# Reshaping a minibinder for an ArsR-type protein

The target is an HTH arsR-type domain-containing protein.

Target sequence: MSLPHPTADQISLPIVLAVLGDPTRLSIVRYLASKEGVPMNCSKFLDLASKTNLSYHLAKLREAGVTRSEAVGTSRLITLRRDDLDKRFPGLLDSVIAAAESDKDLPAVGTAEAELSA

Starting minibinder: GVYIEGLEFKDEQELREFEPNLQKMAEFYRRLKAPLSFEEFLEAIQSSPEMSIIADYLGFYSEEELRRIFRMVLALN

Folding the sequences together gives this model.
Amino acid sequence: MSLPHPTADQISLPIVLAVLGDPTRLSIVRYLASKEGVPMNCSKFLDLASKTNLSYHLAKLREAGVTRSEAVGTSRLITLRRDDLDKRFPGLLDSVIAAAESDKDLPAVGTAEAELSA
Amino acid sequence: GVYIEGLEFKDEQELREFEPNLQKMAEFYRRLKAPLSFEEFLEAIQSSPEMSIIADYLGFYSEEELRRIFRMVLALN
Repeated sequence: MSLPHPTADQISLPIVLAVLGDPTRLSIVRYLASKEGVPMNCSKFLDLASKTNLSYHLAKLREAGVTRSEAVGTSRLITLRRDDLDKRFPGLLDSVIAAAESDKDLPAVGTAEAELSA
Repeated sequence: GVYIEGLEFKDEQELREFEPNLQKMAEFYRRLKAPLSFEEFLEAIQSSPEMSIIADYLGFYSEEELRRIFRMVLALN
């Protein structure tokens, strides 16, 4: 049995907006969107916050229905529930991500590699 | 680093954050009222809504570290 996730019909707009209103959670979502559905190990986000703070943030995203969390062995893989969010709120996720991509004040995940070009 | 039972923490703050999580796991194990294997313990955490944050937290540790954490849970019970 996996961790609790709301069904698509249970996903609530006020709750989704509330969880996305945090810089750390928004940075996680922006990163996951850039990976186009590739499941990401939760350790990828350790540049953003401590293990304890991240576990809180990941749980909030999961409980809101924004992400899916799956245990594979001892690893925990995170994906964005894009299809569910797009079905429930057409255009919402794309607009949020587009705005987040232009926001230079948001913390970045694993950016050292991306900034090596000169 | 700071060490407990072979676990290394980055600093004292990470250890202080770990301690309440360990206590919550020990209390959860105590409520199960049966000896569990490591794998059964992990499954119980992953399937319990009350432990959902702990389940995410455990995802930051390797299997070897999780087995050490389990031994700490057993020692507290």

Every structure and effect on binding described here comes from computation rather than experiment.

## 1. What happens on changing binder aspartate 56 to glutamate and phenylalanine 60 to aspartate?

The variant ranks far lower than the start, our first working design. Originally, binder Asp56 forms salt bridges with target Arg62 and Arg76, while binder Phe60, also on helix 3, nestles among target Cys42, Ser43, Leu46, Lys51, Leu54 and Ser55. The variant cannot be reliably placed. A charge may suit that partly greasy pocket poorly, but this trial isolates neither replacement.

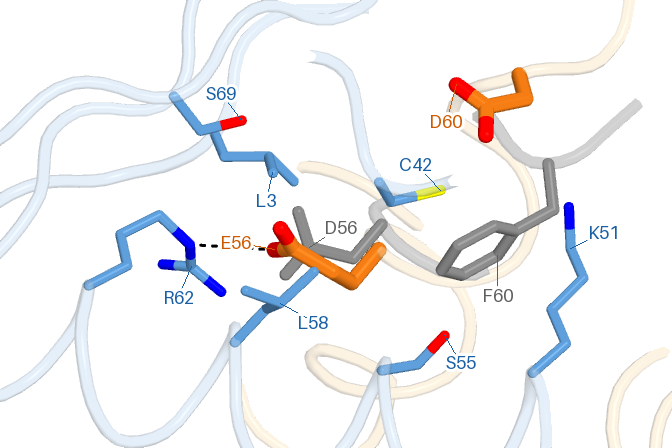
Aspartate 56 to glutamate and phenylalanine 60 to aspartate (old side chains gray, new orange), with target residues including Cys42 and Arg62 in blue. Only one of the repeated predictions is pictured each time, with dashes for its possible hydrogen bonds; the text follows the consensus of the predictions, so the two can differ.

## 2. What about glutamate 14 to arginine, with glutamates 43 and 63 to aspartate?

This ranks far lower, with no dependable binding position. In the working design, binder Glu14 pairs with target Lys51, binder Glu43 grazes target Met1, and binder Glu63 rests against target Thr74. Arginine could repel the lysine, though the shortened acids may also matter.

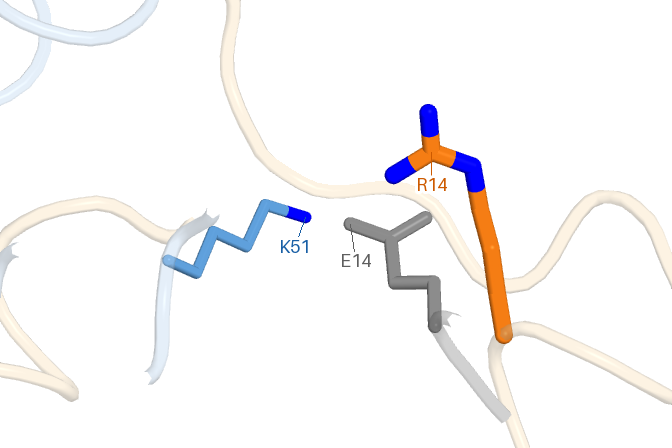
Glutamate 14 to arginine beside target Lys51, overlaid on the earlier pose.

## 3. How does phenylalanine 60 to isoleucine fare?

It is expected to be a much weaker binder, and no trustworthy complex emerges. Isoleucine is hydrophobic, but its branched shape may fill the pocket less well than a flat ring.

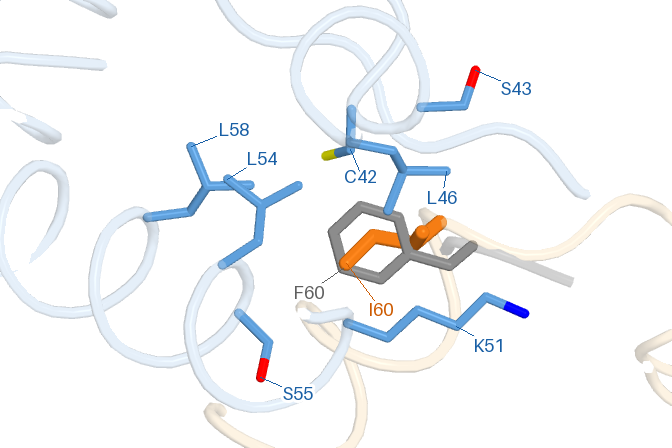
Phenylalanine 60 to isoleucine near target Cys42, Leu46 and Leu54.

## 4. And phenylalanine 60 to tyrosine?

This also ranks far lower, with its placement uncertain. The ring survives, so the added hydroxyl presumably lacks room or a polar partner.

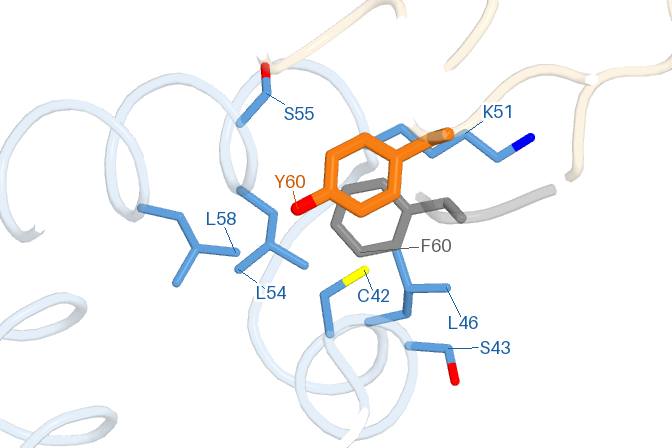
Phenylalanine 60 to tyrosine near target Cys42, Leu46 and Leu54.

## 5. What does aspartate 56 to glutamate do alone?

The result is expected to be a much stronger binder and becomes the working design. Binder Glu56 gives up the salt bridge to target Arg76 but keeps the one to Arg62, adding a hydrogen bond to target Ser69 and packing against Leu3, Leu58 and Ala59. The extra methylene seems to supply reach without sacrificing charge.

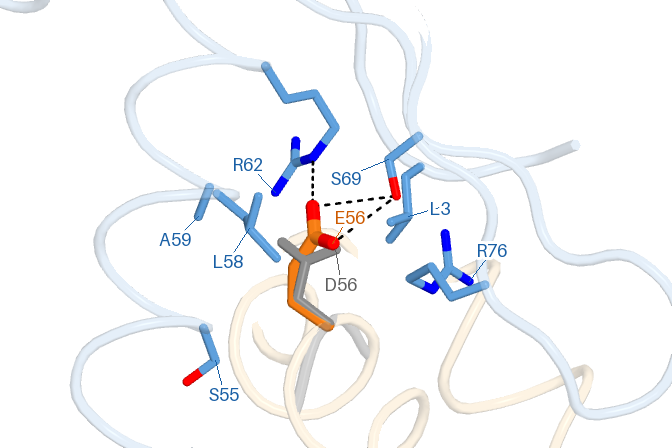
Aspartate 56 to glutamate among target Leu58, Arg62, Ser69 and Arg76.

## 6. What follows from glutamine 46 to histidine and glutamate 56 to methionine?

The pair ranks lower. Binder His46, on helix 2, contacts target Met1 and Leu3 and hydrogen-bonds to Arg76. Binder Met56 preserves the packing but loses the salt bridge to target Arg62 and the hydrogen bond to Ser69, which may outweigh those gains.

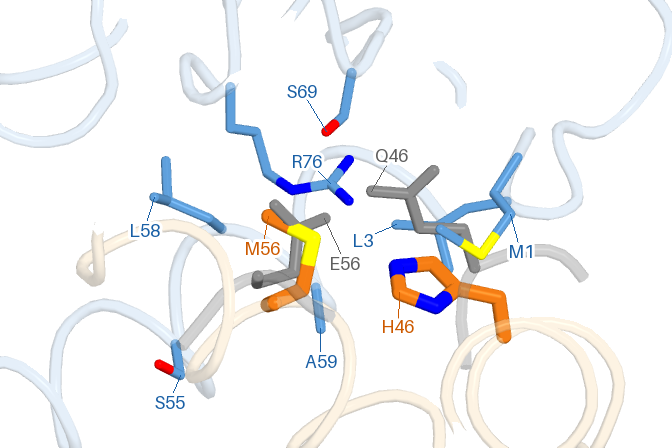
Glutamine 46 to histidine and glutamate 56 to methionine near target Leu3, Ser69 and Arg76.

## 7. How about glutamate 14 to proline and serine 52 to alanine?

A much weaker binder is expected. Binder Pro14 abandons the salt bridge to target Lys51, and binder Ala52 lacks the hydroxyl that bonded to target Arg62. Proline may also disturb helix 1.

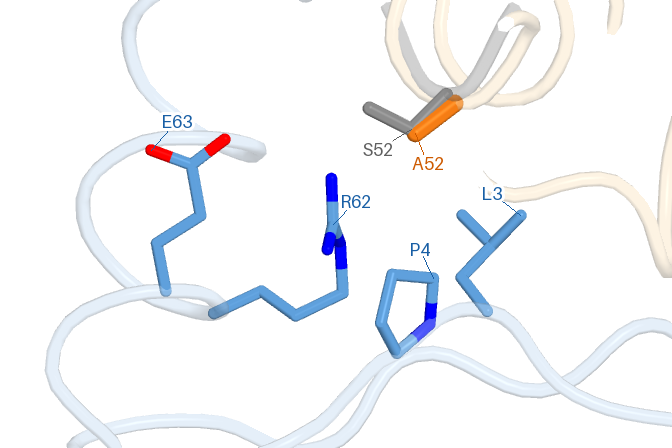
Serine 52 to alanine near target Leu3, Pro4 and Arg62.

## 8. What comes of serine 52 to leucine, tyrosine 57 to leucine and glycine 59 to tyrosine?

These helix 3 replacements together rank far lower. Binder Leu52 touches target Pro4, binder Leu57 still meets target Lys51, and binder Tyr59 reaches target Ala71 and Arg76. However, the hydrogen bond to target Arg62 and binder Glu14's salt bridge disappear, and the new packing apparently cannot compensate.

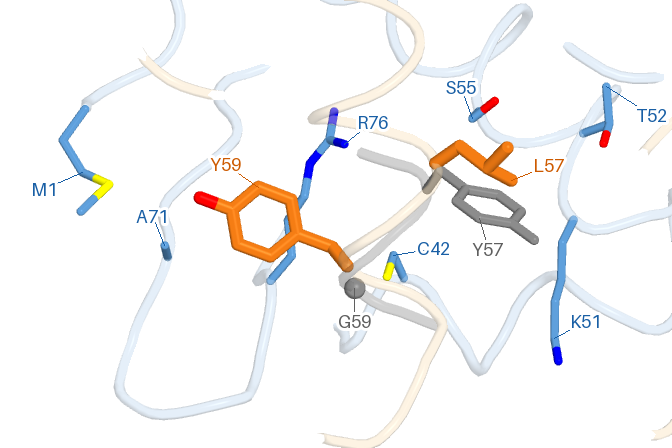
Glycine 59 to tyrosine and tyrosine 57 to leucine near target Lys51, Ala71 and Arg76.

## 9. What about isoleucine 53 to threonine, tyrosine 57 to serine and phenylalanine 60 to tryptophan?

This is expected to be a much weaker binder. Binder Trp60 occupies the pocket and hydrogen-bonds to target Ser55, while binder Thr53 adds contact with target Tyr56. But binder positions 57 and 61 let go of target Lys51, and binder Ala55 leaves target Leu3 and Arg76. The larger ring or smaller neighbors may shift the helix.

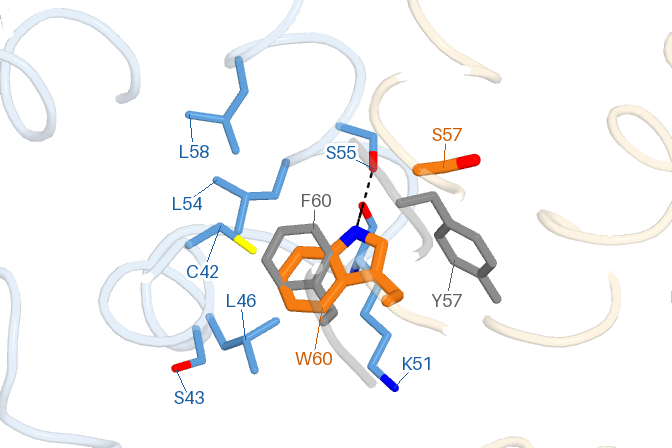
Phenylalanine 60 to tryptophan and tyrosine 57 to serine near target Lys51 and Ser55.

## 10. Where does phenylalanine 60 to leucine land?

It ranks lower. Binder Leu60 keeps the pocket contacts except target Ser43, but binder Ser52 and Ala55 lose their hydrogen bonds to the target's arginines. The ring may help seat the whole helix.

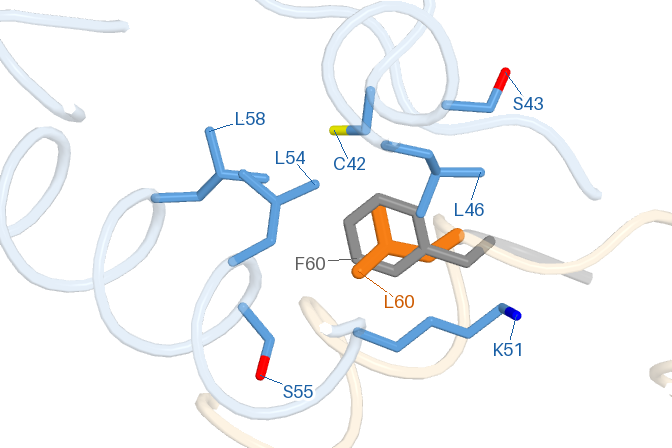
Phenylalanine 60 to leucine among target Ser43, Leu46 and Leu54.

## 11. What happens with glutamine 46 to asparagine and serine 52 to glycine?

The pair ranks higher, and both replacements join the working design. Where glutamine only brushed the target, binder Asn46 makes a backbone-to-backbone hydrogen bond with target Leu3 and also bonds to Arg76. Binder Gly52 forfeits the bond to target Arg62, while binder Pro49 settles against target Pro4. The smaller side chains may together permit a closer approach.

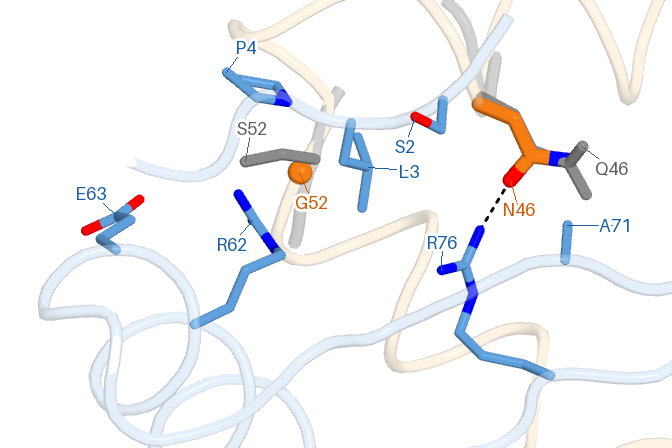
Glutamine 46 to asparagine and serine 52 to glycine near target Leu3, Arg62 and Arg76.

## 12. How do phenylalanine 60 to serine and tyrosine 61 to glutamine fare?

The variant is expected to be a weaker binder. Binder Ser60 retains only target Cys42 and Leu46, probably leaving the pocket underfilled. Binder Gln61, in a loop, gains a hydrogen bond to target Lys51, but binder Glu14's salt bridge and Asn46's backbone bond vanish.

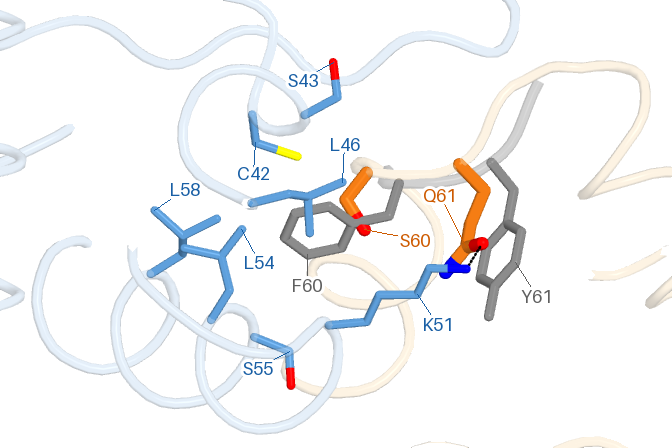
Phenylalanine 60 to serine and tyrosine 61 to glutamine near target Cys42, Leu46 and Lys51.

## 13. What about serine 47 to glutamine, proline 49 to leucine and alanine 55 to valine?

Together they rank far lower. Binder Gln47 leaves target Met1, and binder Leu49 only skims target Pro4. Binder Val55 still touches target Leu3 but loses the backbone hydrogen bond to Arg76. Added bulk may pry this edge of the interface open.

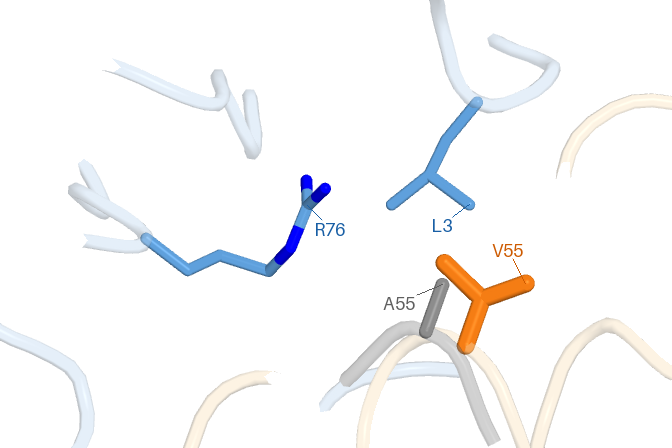
Alanine 55 to valine beside target Leu3 and Arg76.

## 14. What follows from isoleucine 45 to valine, isoleucine 53 to arginine and glutamate 56 to methionine?

A much weaker binder is expected. Binder position 45 stays peripheral, while binder Arg53 keeps target Tyr56 but loses Ser55. Methionine again removes the polar links to target Arg62 and Ser69, a plausible cost, though not isolated here.

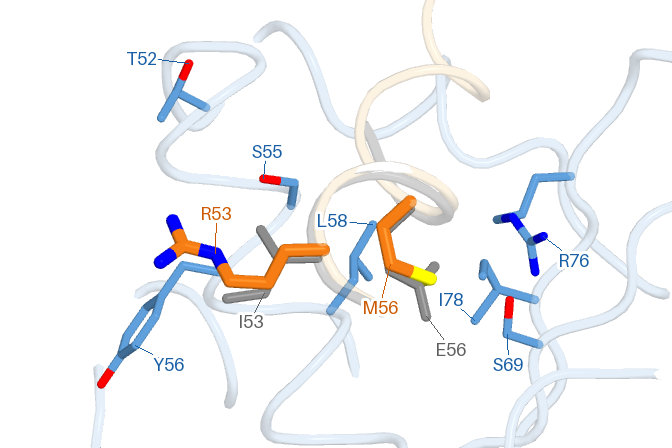
Glutamate 56 to methionine and isoleucine 53 to arginine near target Ser55, Tyr56 and Ser69.

## 15. What does glutamate 14 to tryptophan do?

It ranks lower. Binder Trp14 finds no lasting contact to replace the salt bridge with target Lys51. As a lone replacement, it suggests that this charge pair contributes.

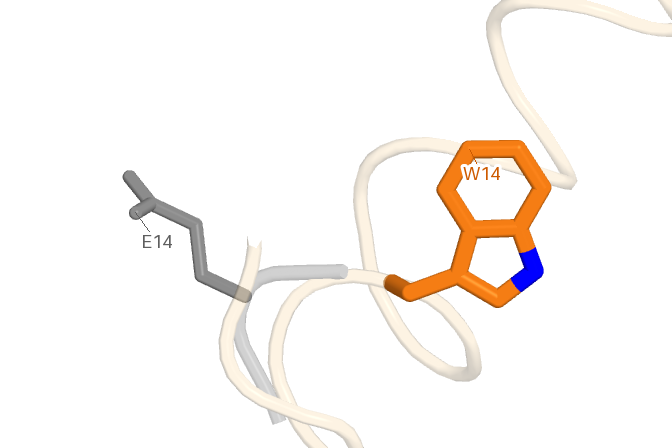
Glutamate 14 to tryptophan, with the old binder overlaid on the new pose and no target residue near enough to draw.

## 16. How about phenylalanine 60 to isoleucine with tyrosine 61 to phenylalanine?

This is expected to be a weaker binder. Binder Ile60 now sits in the pocket but misses target Ser43 and Ser55. Binder Phe61 stays against target Lys51, and fresh contacts to that lysine from binder Glu8, Phe9 and Glu14 apparently fall short of compensating.

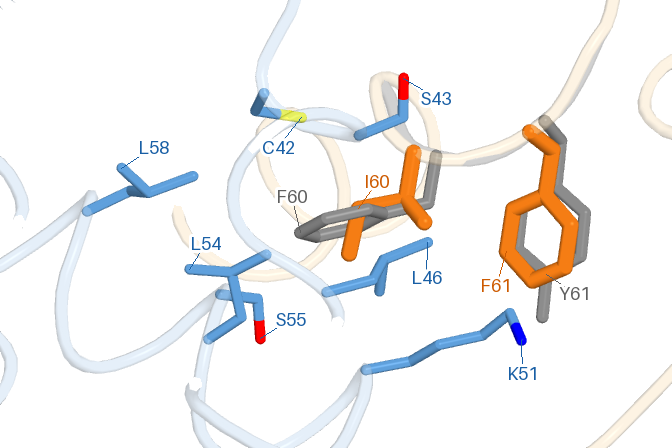
Phenylalanine 60 to isoleucine and tyrosine 61 to phenylalanine near target Ser43, Lys51 and Ser55.

## 17. Where does asparagine 46 to phenylalanine land?

It ranks lower. Binder Phe46 trades hydrogen bonds with target Leu3 and Arg76 for packing against Met1. Although binder Glu56 gains a salt bridge to target Arg76, a compact polar residue seems to suit position 46 better.

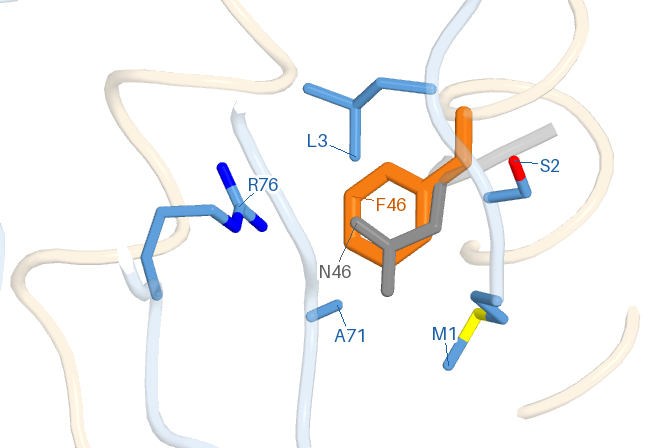
Asparagine 46 to phenylalanine near target Met1, Leu3 and Arg76.

## 18. What comes of asparagine 21 to phenylalanine, leucine 42 to tyrosine and isoleucine 53 to valine?

The variant is expected to be a stronger binder, and all three replacements are kept. Binder Phe21, on helix 1, lies against target Thr52 and Tyr56, and binder Tyr42, on helix 2, against target Thr74, where their predecessors hardly reached. Binder Val53 maintains contact with target Ser55 and Tyr56. The rings probably extend the packed surface, though no single replacement can be credited.

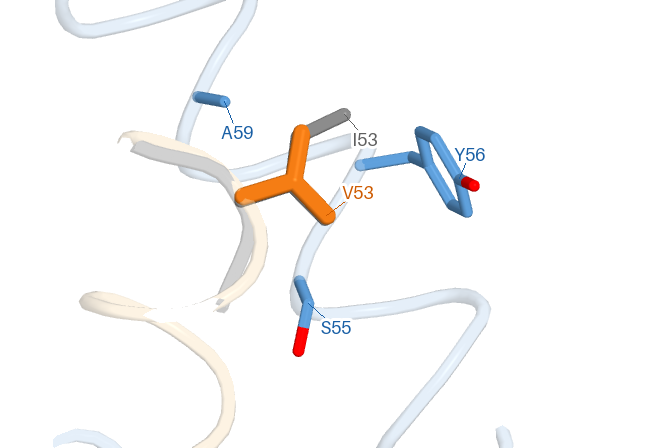
Isoleucine 53 to valine near target Ser55, Tyr56 and Ala59.

## What the target asks of a binder

The best design overall comes from trial 18 and carries Phe21, Tyr42, Asn46, Gly52, Val53 and Glu56. It ranks far higher than the start, with a confidently predicted interface.

Final sequence: GVYIEGLEFKDEQELREFEPFLQKMAEFYRRLKAPLSFEEFYEAINSSPEMGVIAEYLGFYSEEELRRIFRMVLALN

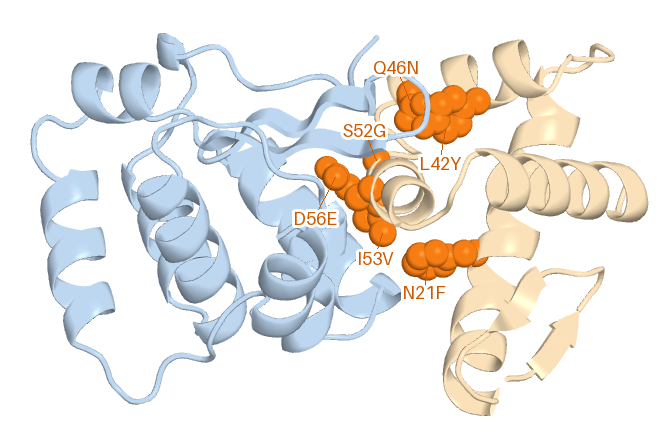
The final complex, with the target pale blue, the binder pale orange and changed side chains as orange spheres.

The predictions favor two anchors on binder helix 3: phenylalanine at 60, in the pocket around target Cys42, Leu46 and Leu54, and glutamate at 56, reaching target Arg62 and Ser69. They also favor an acid at binder position 14 for target Lys51, and asparagine at binder position 46 for target Leu3 and Arg76.

Combined replacements suggest, less firmly, that the binder benefits from aromatics at 21, 42 and 57, small residues at 52 and 55, and a modest hydrophobic side chain at 53. The predictions argue against shrinking or enlarging binder Phe60, removing the charge at 14 or 56, and adding bulk where the binder meets the target's N-terminal tail.